Researcher: The target is an ArsR family transcriptional regulator from Actinomycetes, possibly one domain of it.

Target sequence: MPVAGPDSVPETGQQTSGVSREAESPGATSETTEHHVHSPERTVSQPAPRYDTQTLSEAGELLRALAAPVRISIVLQLRAAERCVHELVDALGVTQPLISQHLRVLKSAGVVRGQRHGREVVYRLSDEHLAHIVVDAVAHAEETSEAAPHGTRTESANTLAQHSRHRQETA

Starting binder sequence: GLTEKQKRAYAETFEPVKDYYGPNVSEKEFLELIDYFYDEAMKEEDLIPDEIDDRTVDLFLKYLQ

The predicted pose of the binder on its target:
Amino acid sequence: MPVAGPDSVPETGQQTSGVSREAESPGATSETTEHHVHSPERTVSQPAPRYDTQTLSEAGELLRALAAPVRISIVLQLRAAERCVHELVDALGVTQPLISQHLRVLKSAGVVRGQRHGREVVYRLSDEHLAHIVVDAVAHAEETSEAAPHGTRTESANTLAQHSRHRQETA
Amino acid sequence: GLTEKQKRAYAETFEPVKDYYGPNVSEKEFLELIDYFYDEAMKEEDLIPDEIDDRTVDLFLKYLQ
């Protein structure tokens, strides 16, 4: 009974639970209950906690700062070890002005910090939790790429792999 | 001033980060002025080489304010 989904009609008219105690006859009751459109299987959860607008705005700016391949790569490099600008240039194979400008974006968002050490500026992540956001996004992307060699799939989980069309050719 | 190689590096930088420069920044203006602000940053006595590019752009962005 796929009455799932938002397309399934909301809980209009709750089945007010016909609690029939005399009808404890086992045969008819349980199976009939499973046929109802508004399944008791769906538990209505309390709303999640709300956050104030400023907190949500700051989280959004953080995510924007992480939304570029070069910046993702920088975060991954700094997760492994603190590094100076030259080391990032070498590791990523991009120019120093480009690294410096991406570091400026990350620093403005509070993702990285720079500190002078002698003749270099050494960068590190400000907070290890920020790296986890990036790591999880990359892990998710890798799972999607492995499931769809050309990177296109209609479903994130590959539960229906044999249902996939050719554009989502299974492996 | 910037060498041609350096100007090319700055030009390559613009597109990936332009959204953080603000809505009124044109690539043409960036490339026309960045050489001047690089020279200004190079005059600052307390900067080390790793800070020059960041300072150059910082001066440019402050000019636009």

Modeller: Every structure and binding effect discussed here is computed, not measured.

Researcher: The first trial is p.Val17Ile, in the binder's first helix, where the valine rests against target Gln101. Does it make the association less stable?

Modeller: Yes, much less stable by prediction, and no dependable bound pose emerges. Isoleucine adds only a methyl group, and the contacts don't explain so large a loss in this sequence. The starting design remains the current lead.

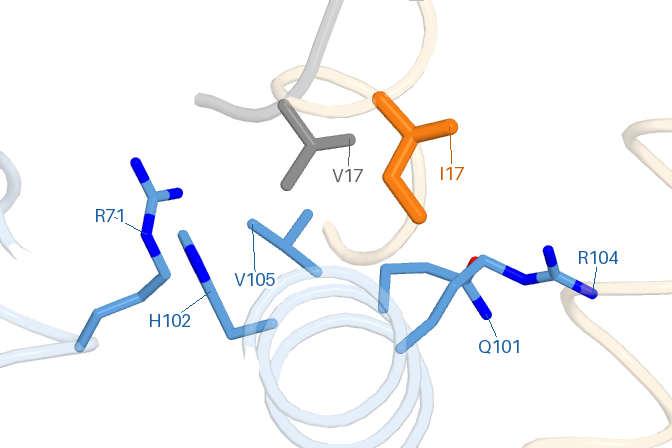
Binder p.Val17Ile is overlaid on the earlier pose near target Gln101, His102 and Val105, with the old side chain gray, the new one orange and target residues blue. Dashes in these pictures mark polar contacts in a single prediction; a bond that most other predictions lack is treated as absent in the text.

Researcher: Binder Glu12, in the same helix, only grazes target Thr95 and Leu98. Is p.Glu12Ala enhancing, neutral or detrimental for affinity?

Modeller: Strongly detrimental in the prediction, so it is dropped. The binder cannot be placed with confidence. Such faint contacts hardly account for that, though the lost charge might matter to the binder's own helix.

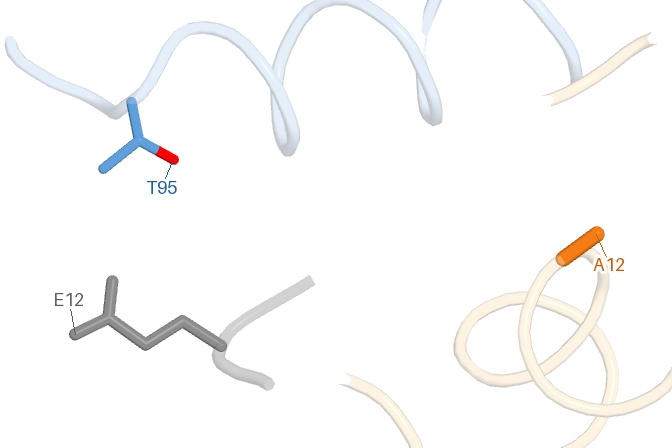
Binder p.Glu12Ala is overlaid on the earlier pose beside target Thr95.

Researcher: Its neighbour Thr13 packs against target Pro97, Leu98 and Gln101. Is p.Thr13Val favourable or unfavourable for binding?

Modeller: Predicted to be very unfavourable, with no reliable pose, so threonine stays. Valine has nearly the same shape but a methyl in place of the hydroxyl, which suggests that a little polarity is useful beside Gln101.

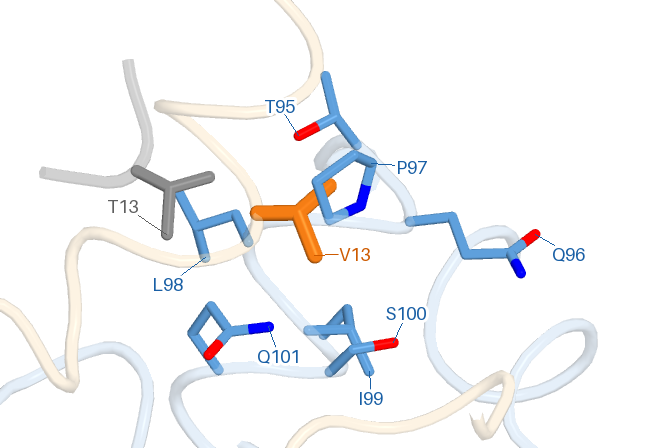
Binder p.Thr13Val is overlaid on the earlier pose near target Pro97, Leu98 and Gln101.

Researcher: Next is p.Ile48Val/p.Asp54Asn/p.Asp58Pro. Binder Ile48, in a loop, lies against target Arg116, Arg119, Glu120 and Val121. In the third helix, Asp54 and Asp58 form salt bridges with target Arg104, and Asp54 also pairs with Lys107. Verdict?

Modeller: Severely detrimental to predicted binding, and none is kept. The complex has no trustworthy arrangement. The changes shrink a packing side chain, remove acids facing a basic patch and put proline in a helix. Any of these could hurt, and the trial cannot separate them.

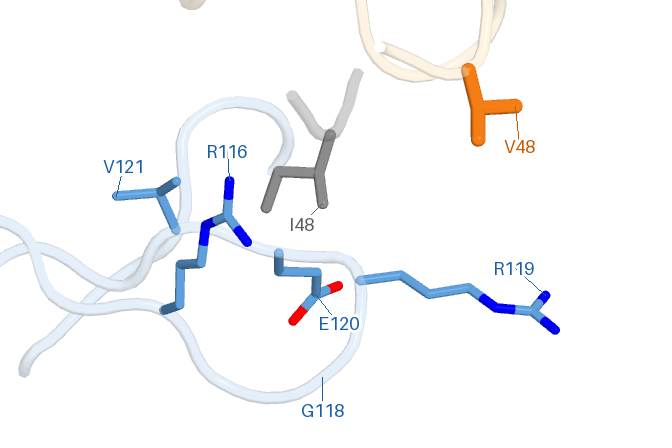
Binder p.Ile48Val is overlaid on the earlier pose near target Arg116, Arg119, Glu120 and Val121.

Researcher: Back at binder Val17, against target Gln101, does p.Val17Tyr make the association less stable?

Modeller: No, predicted stability is about the same, and the current lead stands. Tyrosine hydrogen-bonds to target Arg71 and His102 and packs against Gln101, His102 and Val105, while binder Asp54 gains a backbone hydrogen bond to target Ser100. There seems to be room for a ring, but the extra contacts bring no net gain.

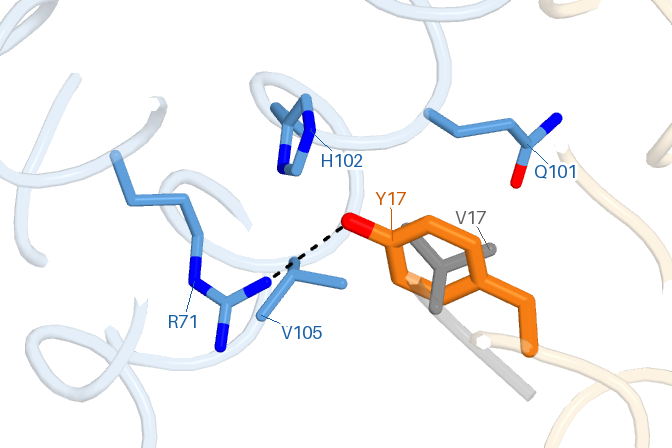
Binder p.Val17Tyr is shown with target Arg71, Gln101, His102 and Val105.

Researcher: Binder Ala9, in the first helix, touches target Thr95 and Pro97. How would you classify p.Ala9Glu?

Modeller: Enhancing, according to the prediction, and it becomes the current lead. Glutamate keeps the same partners and forms no salt bridge. Further along, binder Pro16 now meets target His102, and Tyr20 packs on target Ala65 and bonds through its backbone to Arg64. Binder Asp54 loses its backbone bond to Arg104, and Val57 leaves Gln101. The gain may come from a small reseating of the first helix.

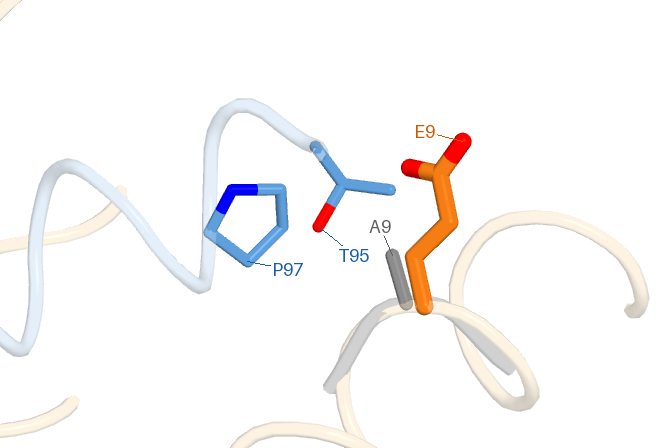
Binder p.Ala9Glu is shown with target Thr95 and Pro97.

Researcher: So binder Pro16 now leans on target His102. Is p.Pro16Ser favourable or unfavourable?

Modeller: Markedly unfavourable as modelled, and it is not adopted. Serine hydrogen-bonds to His102, and binder Tyr10 and Asp53 pick up contacts with target Gln101 and Ser100. However, binder Thr13 leaves Pro97, Val17 leaves Gln101, and Tyr20 loses its backbone bond to Arg64. In this sequence, the new bond seems to cost the helix its wider fit.

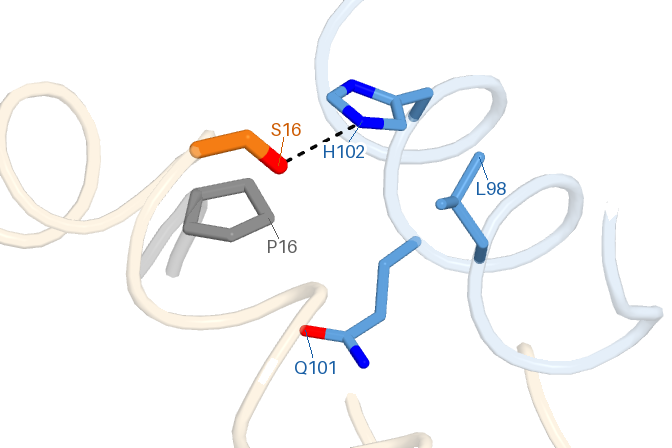
Binder p.Pro16Ser is shown with target Leu98, Gln101 and His102.

Researcher: Binder Asp54 still pairs with target Arg104 and Lys107. Verdict on p.Asp54Glu?

Modeller: Heavily detrimental to computed binding, with no convincing pose, so aspartate stays. The charge is unchanged, so the extra methylene may put the carboxylate at an awkward distance from its partners.

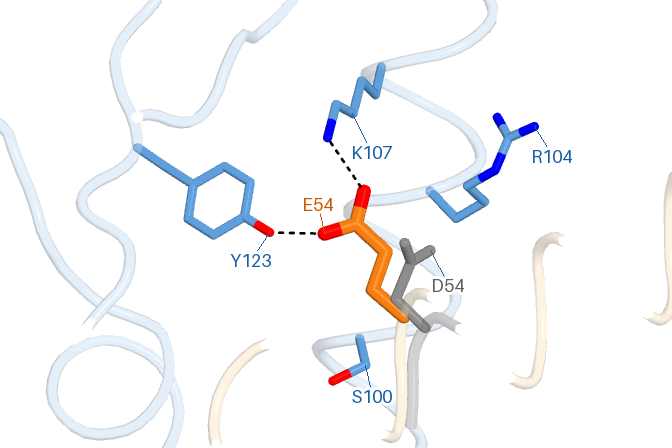
Binder p.Asp54Glu is shown with target Ser100, Arg104 and Lys107.

Researcher: Binder Tyr20, late in the first helix, covers target Arg64, Ala65 and Val105 and has that backbone bond to Arg64. Does p.Tyr20Lys make the association less stable?

Modeller: Yes, it is expected to be far less stable, and it is discarded. No clear binding position is found. Lysine probably cannot replace the ring's broad packing surface, and it brings a positive charge close to the target's arginines.

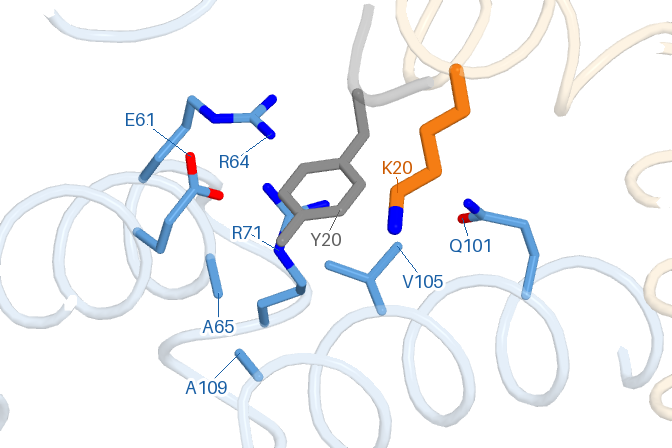
Binder p.Tyr20Lys is overlaid on the earlier pose near target Arg64, Ala65, Arg71 and Val105.

Researcher: Binder Glu9 sits against target Thr95 and Pro97. Is p.Glu9Pro enhancing, neutral or detrimental?

Modeller: Predicted to be strongly detrimental, leaving the pose uncertain, so glutamate is kept. Alanine and glutamate both suit helices, whereas proline lacks the backbone amide hydrogen and may distort this one just where it meets the target.

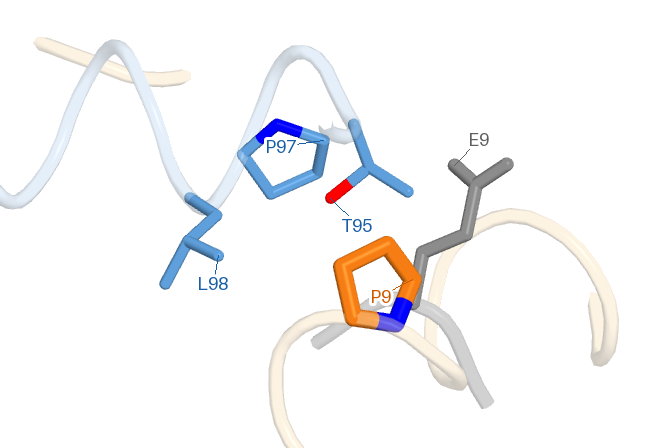
Binder p.Glu9Pro is overlaid on the earlier pose near target Thr95, Pro97 and Leu98.

Researcher: What about p.Pro16Glu, replacing the binder proline that touches target His102? Favourable or unfavourable?

Modeller: Very unfavourable in the model, and Pro16 remains. The binder has no well-defined placement. A long, charged side chain may fit poorly between target Leu98 and His102, although without a pose that is conjecture.

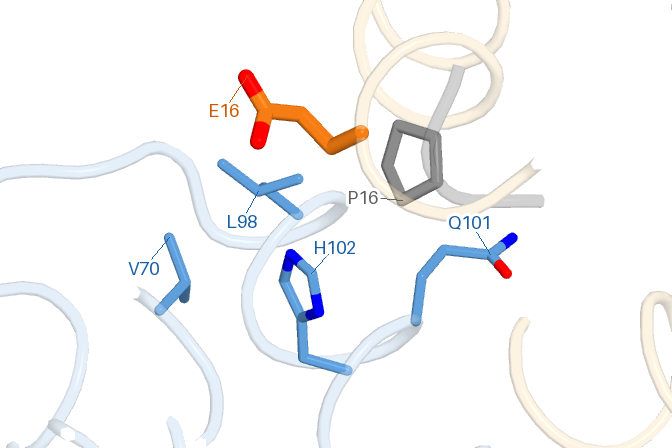
Binder p.Pro16Glu is shown with target Leu98, Gln101 and His102.

Researcher: Binder Thr13 still contacts target Pro97, Leu98 and Gln101. Verdict on p.Thr13Gln?

Modeller: Detrimental by a wide predicted margin, with no reliable pose, and it is set aside. Valine keeps the shape without the polarity, and glutamine is polar but longer. Together they suggest that this spot needs both threonine's compactness and its hydroxyl.

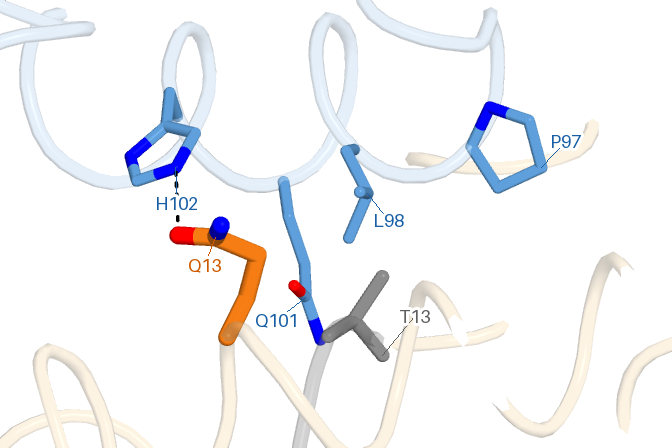
Binder p.Thr13Gln is shown with target Pro97, Leu98, Gln101 and His102.

Researcher: Binder Asp46, in the loop, hydrogen-bonds through its backbone to target Arg116. Does p.Asp46Ser make the association less stable?

Modeller: Yes, the computed association is much less stable, so Asp46 stays. Serine keeps the backbone bond, but the first helix rearranges. Binder Thr13 and Tyr21 hydrogen-bond to target Gln101, Pro16 moves from His102 to Leu98, and Tyr20 loses its backbone bond to Arg64. The acid may help through general attraction to nearby arginines or by shaping the loop.

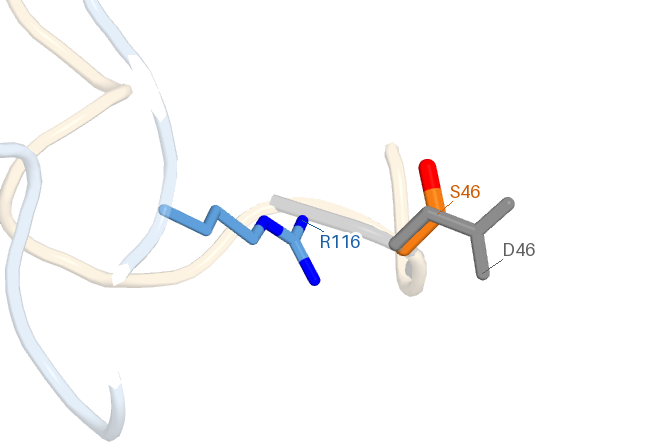
Binder p.Asp46Ser is shown beside target Arg116, with the old binder overlaid on the new pose.

Researcher: Returning to binder Asp54 and its salt bridges with target Arg104 and Lys107, how would you classify p.Asp54Tyr?

Modeller: Strongly detrimental to predicted affinity, and it is not kept. The ring packs against both residues but cannot pair with their charges. Binder Val57 regains target Gln101, while the first helix loses contacts with His102, Arg64 and Ala65. Taken with the glutamate result, this points to a need for a short acid.

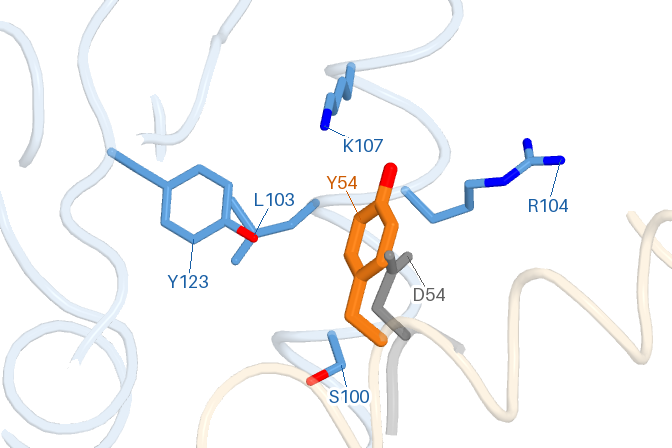
Binder p.Asp54Tyr is shown with target Ser100, Arg104 and Lys107.

Researcher: Binder Tyr10, in the first helix, rests on target Pro97. Is p.Tyr10Phe favourable or unfavourable?

Modeller: Highly unfavourable by prediction, with no credible pose, so tyrosine is retained. Only the hydroxyl is removed, and it has no evident bond to the target, so the contacts leave this unexplained.

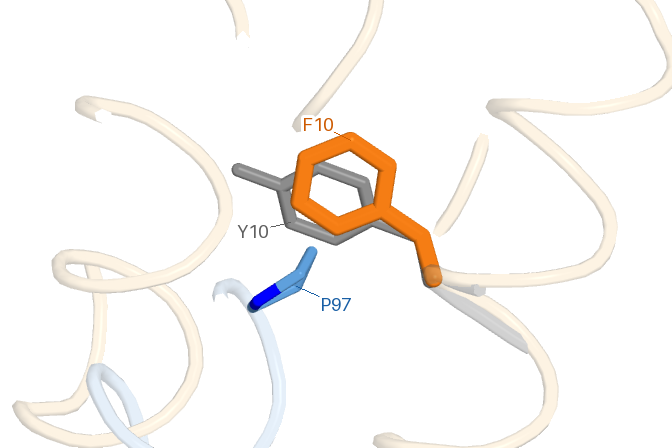
Binder p.Tyr10Phe is overlaid on the earlier pose beside target Pro97.

Researcher: Now p.Val17Ile is tried on the current lead, which carries Glu9. The valine still touches target Gln101. Verdict?

Modeller: Beneficial for predicted binding, and this is the new current lead. Isoleucine packs on Gln101 as valine does, so the contacts show no obvious cause. Only Glu9 distinguishes this from the first trial, and it may seat the helix so that the extra methyl fits.

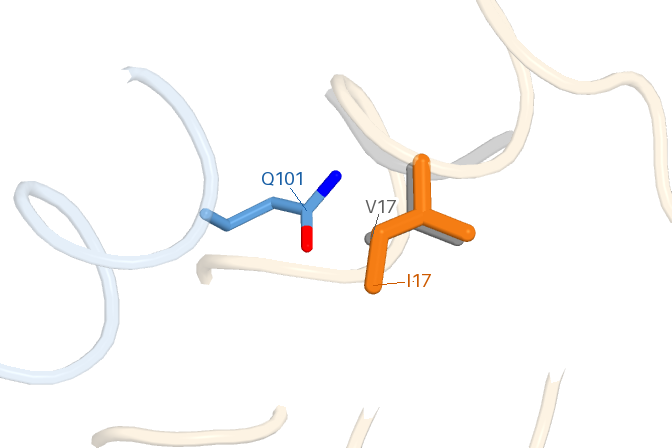
Binder p.Val17Ile is shown with target Gln101.

Researcher: With Glu9 and Ile17 in place, binder Pro16 still packs on target His102. Does p.Pro16Ser make the association less stable?

Modeller: No, the modelled association becomes more stable, and serine joins the current lead. It hydrogen-bonds to both Gln101 and His102. Binder Thr13 bonds to the backbone of target Leu98, Tyr20 reaches Arg71, and the Asp54 backbone bonds to Ser100, while some packing on target Pro97, Ala65 and Arg104 is lost. Ile17 is the only difference from the earlier serine trial, and may hold the helix where a small hydroxyl can be useful.

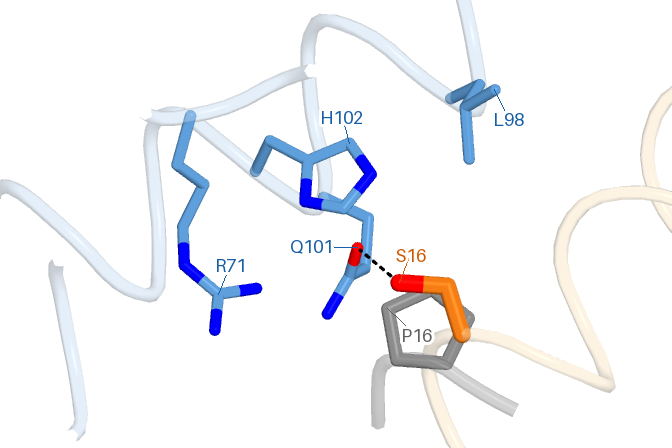
Binder p.Pro16Ser is shown with target Arg71, Leu98, Gln101 and His102.

Researcher: Binder Asp54 now has that bond to target Ser100 alongside its salt bridges to Arg104 and Lys107. Is p.Asp54Glu enhancing, neutral or detrimental here?

Modeller: Again strongly detrimental in the prediction, with no dependable pose, and the current lead is unchanged. The same result in a different background strengthens the inference that length matters here as well as charge.

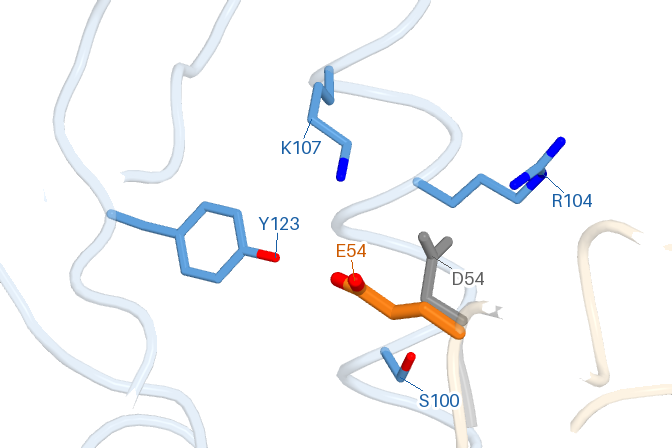
Binder p.Asp54Glu is overlaid on the earlier pose near target Ser100, Arg104 and Lys107.

Researcher: Next is p.Pro23Val/p.Tyr36Lys/p.Val57Tyr. Binder Pro23, in a loop, and Tyr36, in the second helix, have no lasting target contact. Val57, in the third helix, just brushes target Arg104. Favourable or unfavourable?

Modeller: Favourable for predicted binding, and all three enter the current lead. Val23 and Lys36 make no lasting contact either. Tyr57 packs against target Ser100 and Gln101 and hydrogen-bonds to the backbone of Pro97. Binder Asp53 bonds to Ser100, and Thr13 regains Pro97 but loses its Gln101 contact and Leu98 bond, while Ser16 lets go of His102. The tyrosine plausibly fills space that valine cannot reach, but no change is tested alone, so the credit cannot be assigned.

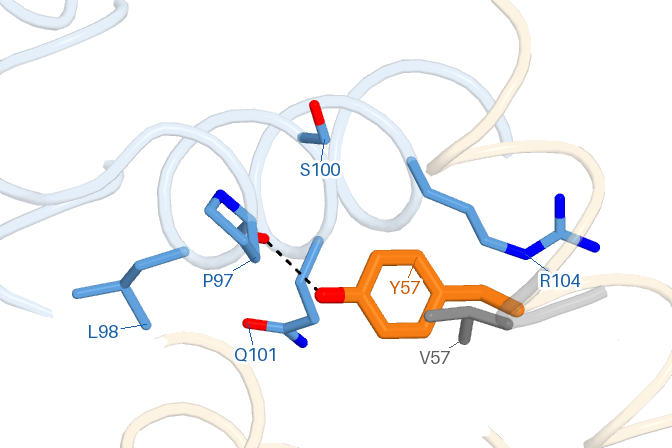
Binder p.Val57Tyr is shown with target Pro97, Ser100, Gln101 and Arg104.

Researcher: Which design comes out best overall?

Modeller: That one, carrying p.Ala9Glu/p.Pro16Ser/p.Val17Ile/p.Pro23Val/p.Tyr36Lys/p.Val57Tyr. It is predicted to bind far better than the start, with a confidently modelled interface.

Final binder sequence: GLTEKQKREYAETFESIKDYYGVNVSEKEFLELIDKFYDEAMKEEDLIPDEIDDRTYDLFLKYLQ

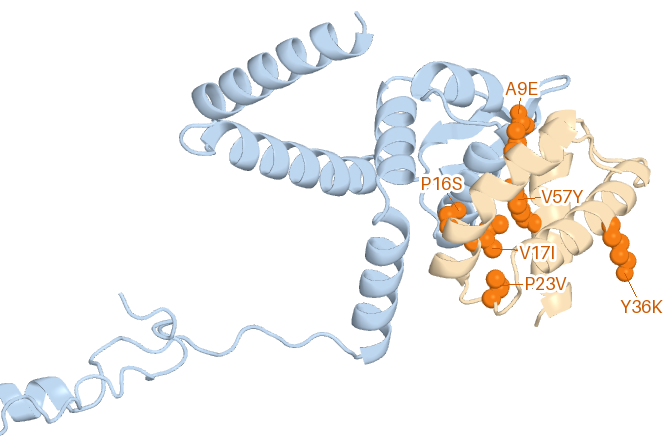
The whole final complex is shown with the target pale blue, the binder pale orange and side chains that differ from the start as orange spheres.

Researcher: What does this target want from a binder?

Modeller: The predictions favour a first helix lying along the target from Thr95 to Val105. Binder Glu9, Tyr10 and a compact, polar Thr13 cover target Pro97, a small Ser16 and an aliphatic Ile17 meet Gln101, and aromatic Tyr20 spans Arg64, Arg71 and Val105. Ile17 helps only once Glu9 is present, and Ser16 only after Ile17, so a change rejected in one background can be worth retesting.

On the binder's loop and third helix, they favour acids facing the target's basic residues: Asp46 and Glu51 near Arg116, Asp58 at Arg104, and a short Asp54 between Arg104 and Lys107. Binder Ile48 and Asp50 lie against target Glu120 and Val121, and Asp53 and Tyr57 engage Ser100. Of these, only positions 46 and 54 are tested singly.

The predictions disfavour lengthening or neutralising binder Asp54, serine at 46, proline at 9, glutamate at 16 and lysine at 20. Even mild-looking replacements of Tyr10, Glu12 and Thr13 do badly, and extra contacts alone, as with tyrosine at 17, need not improve predicted binding.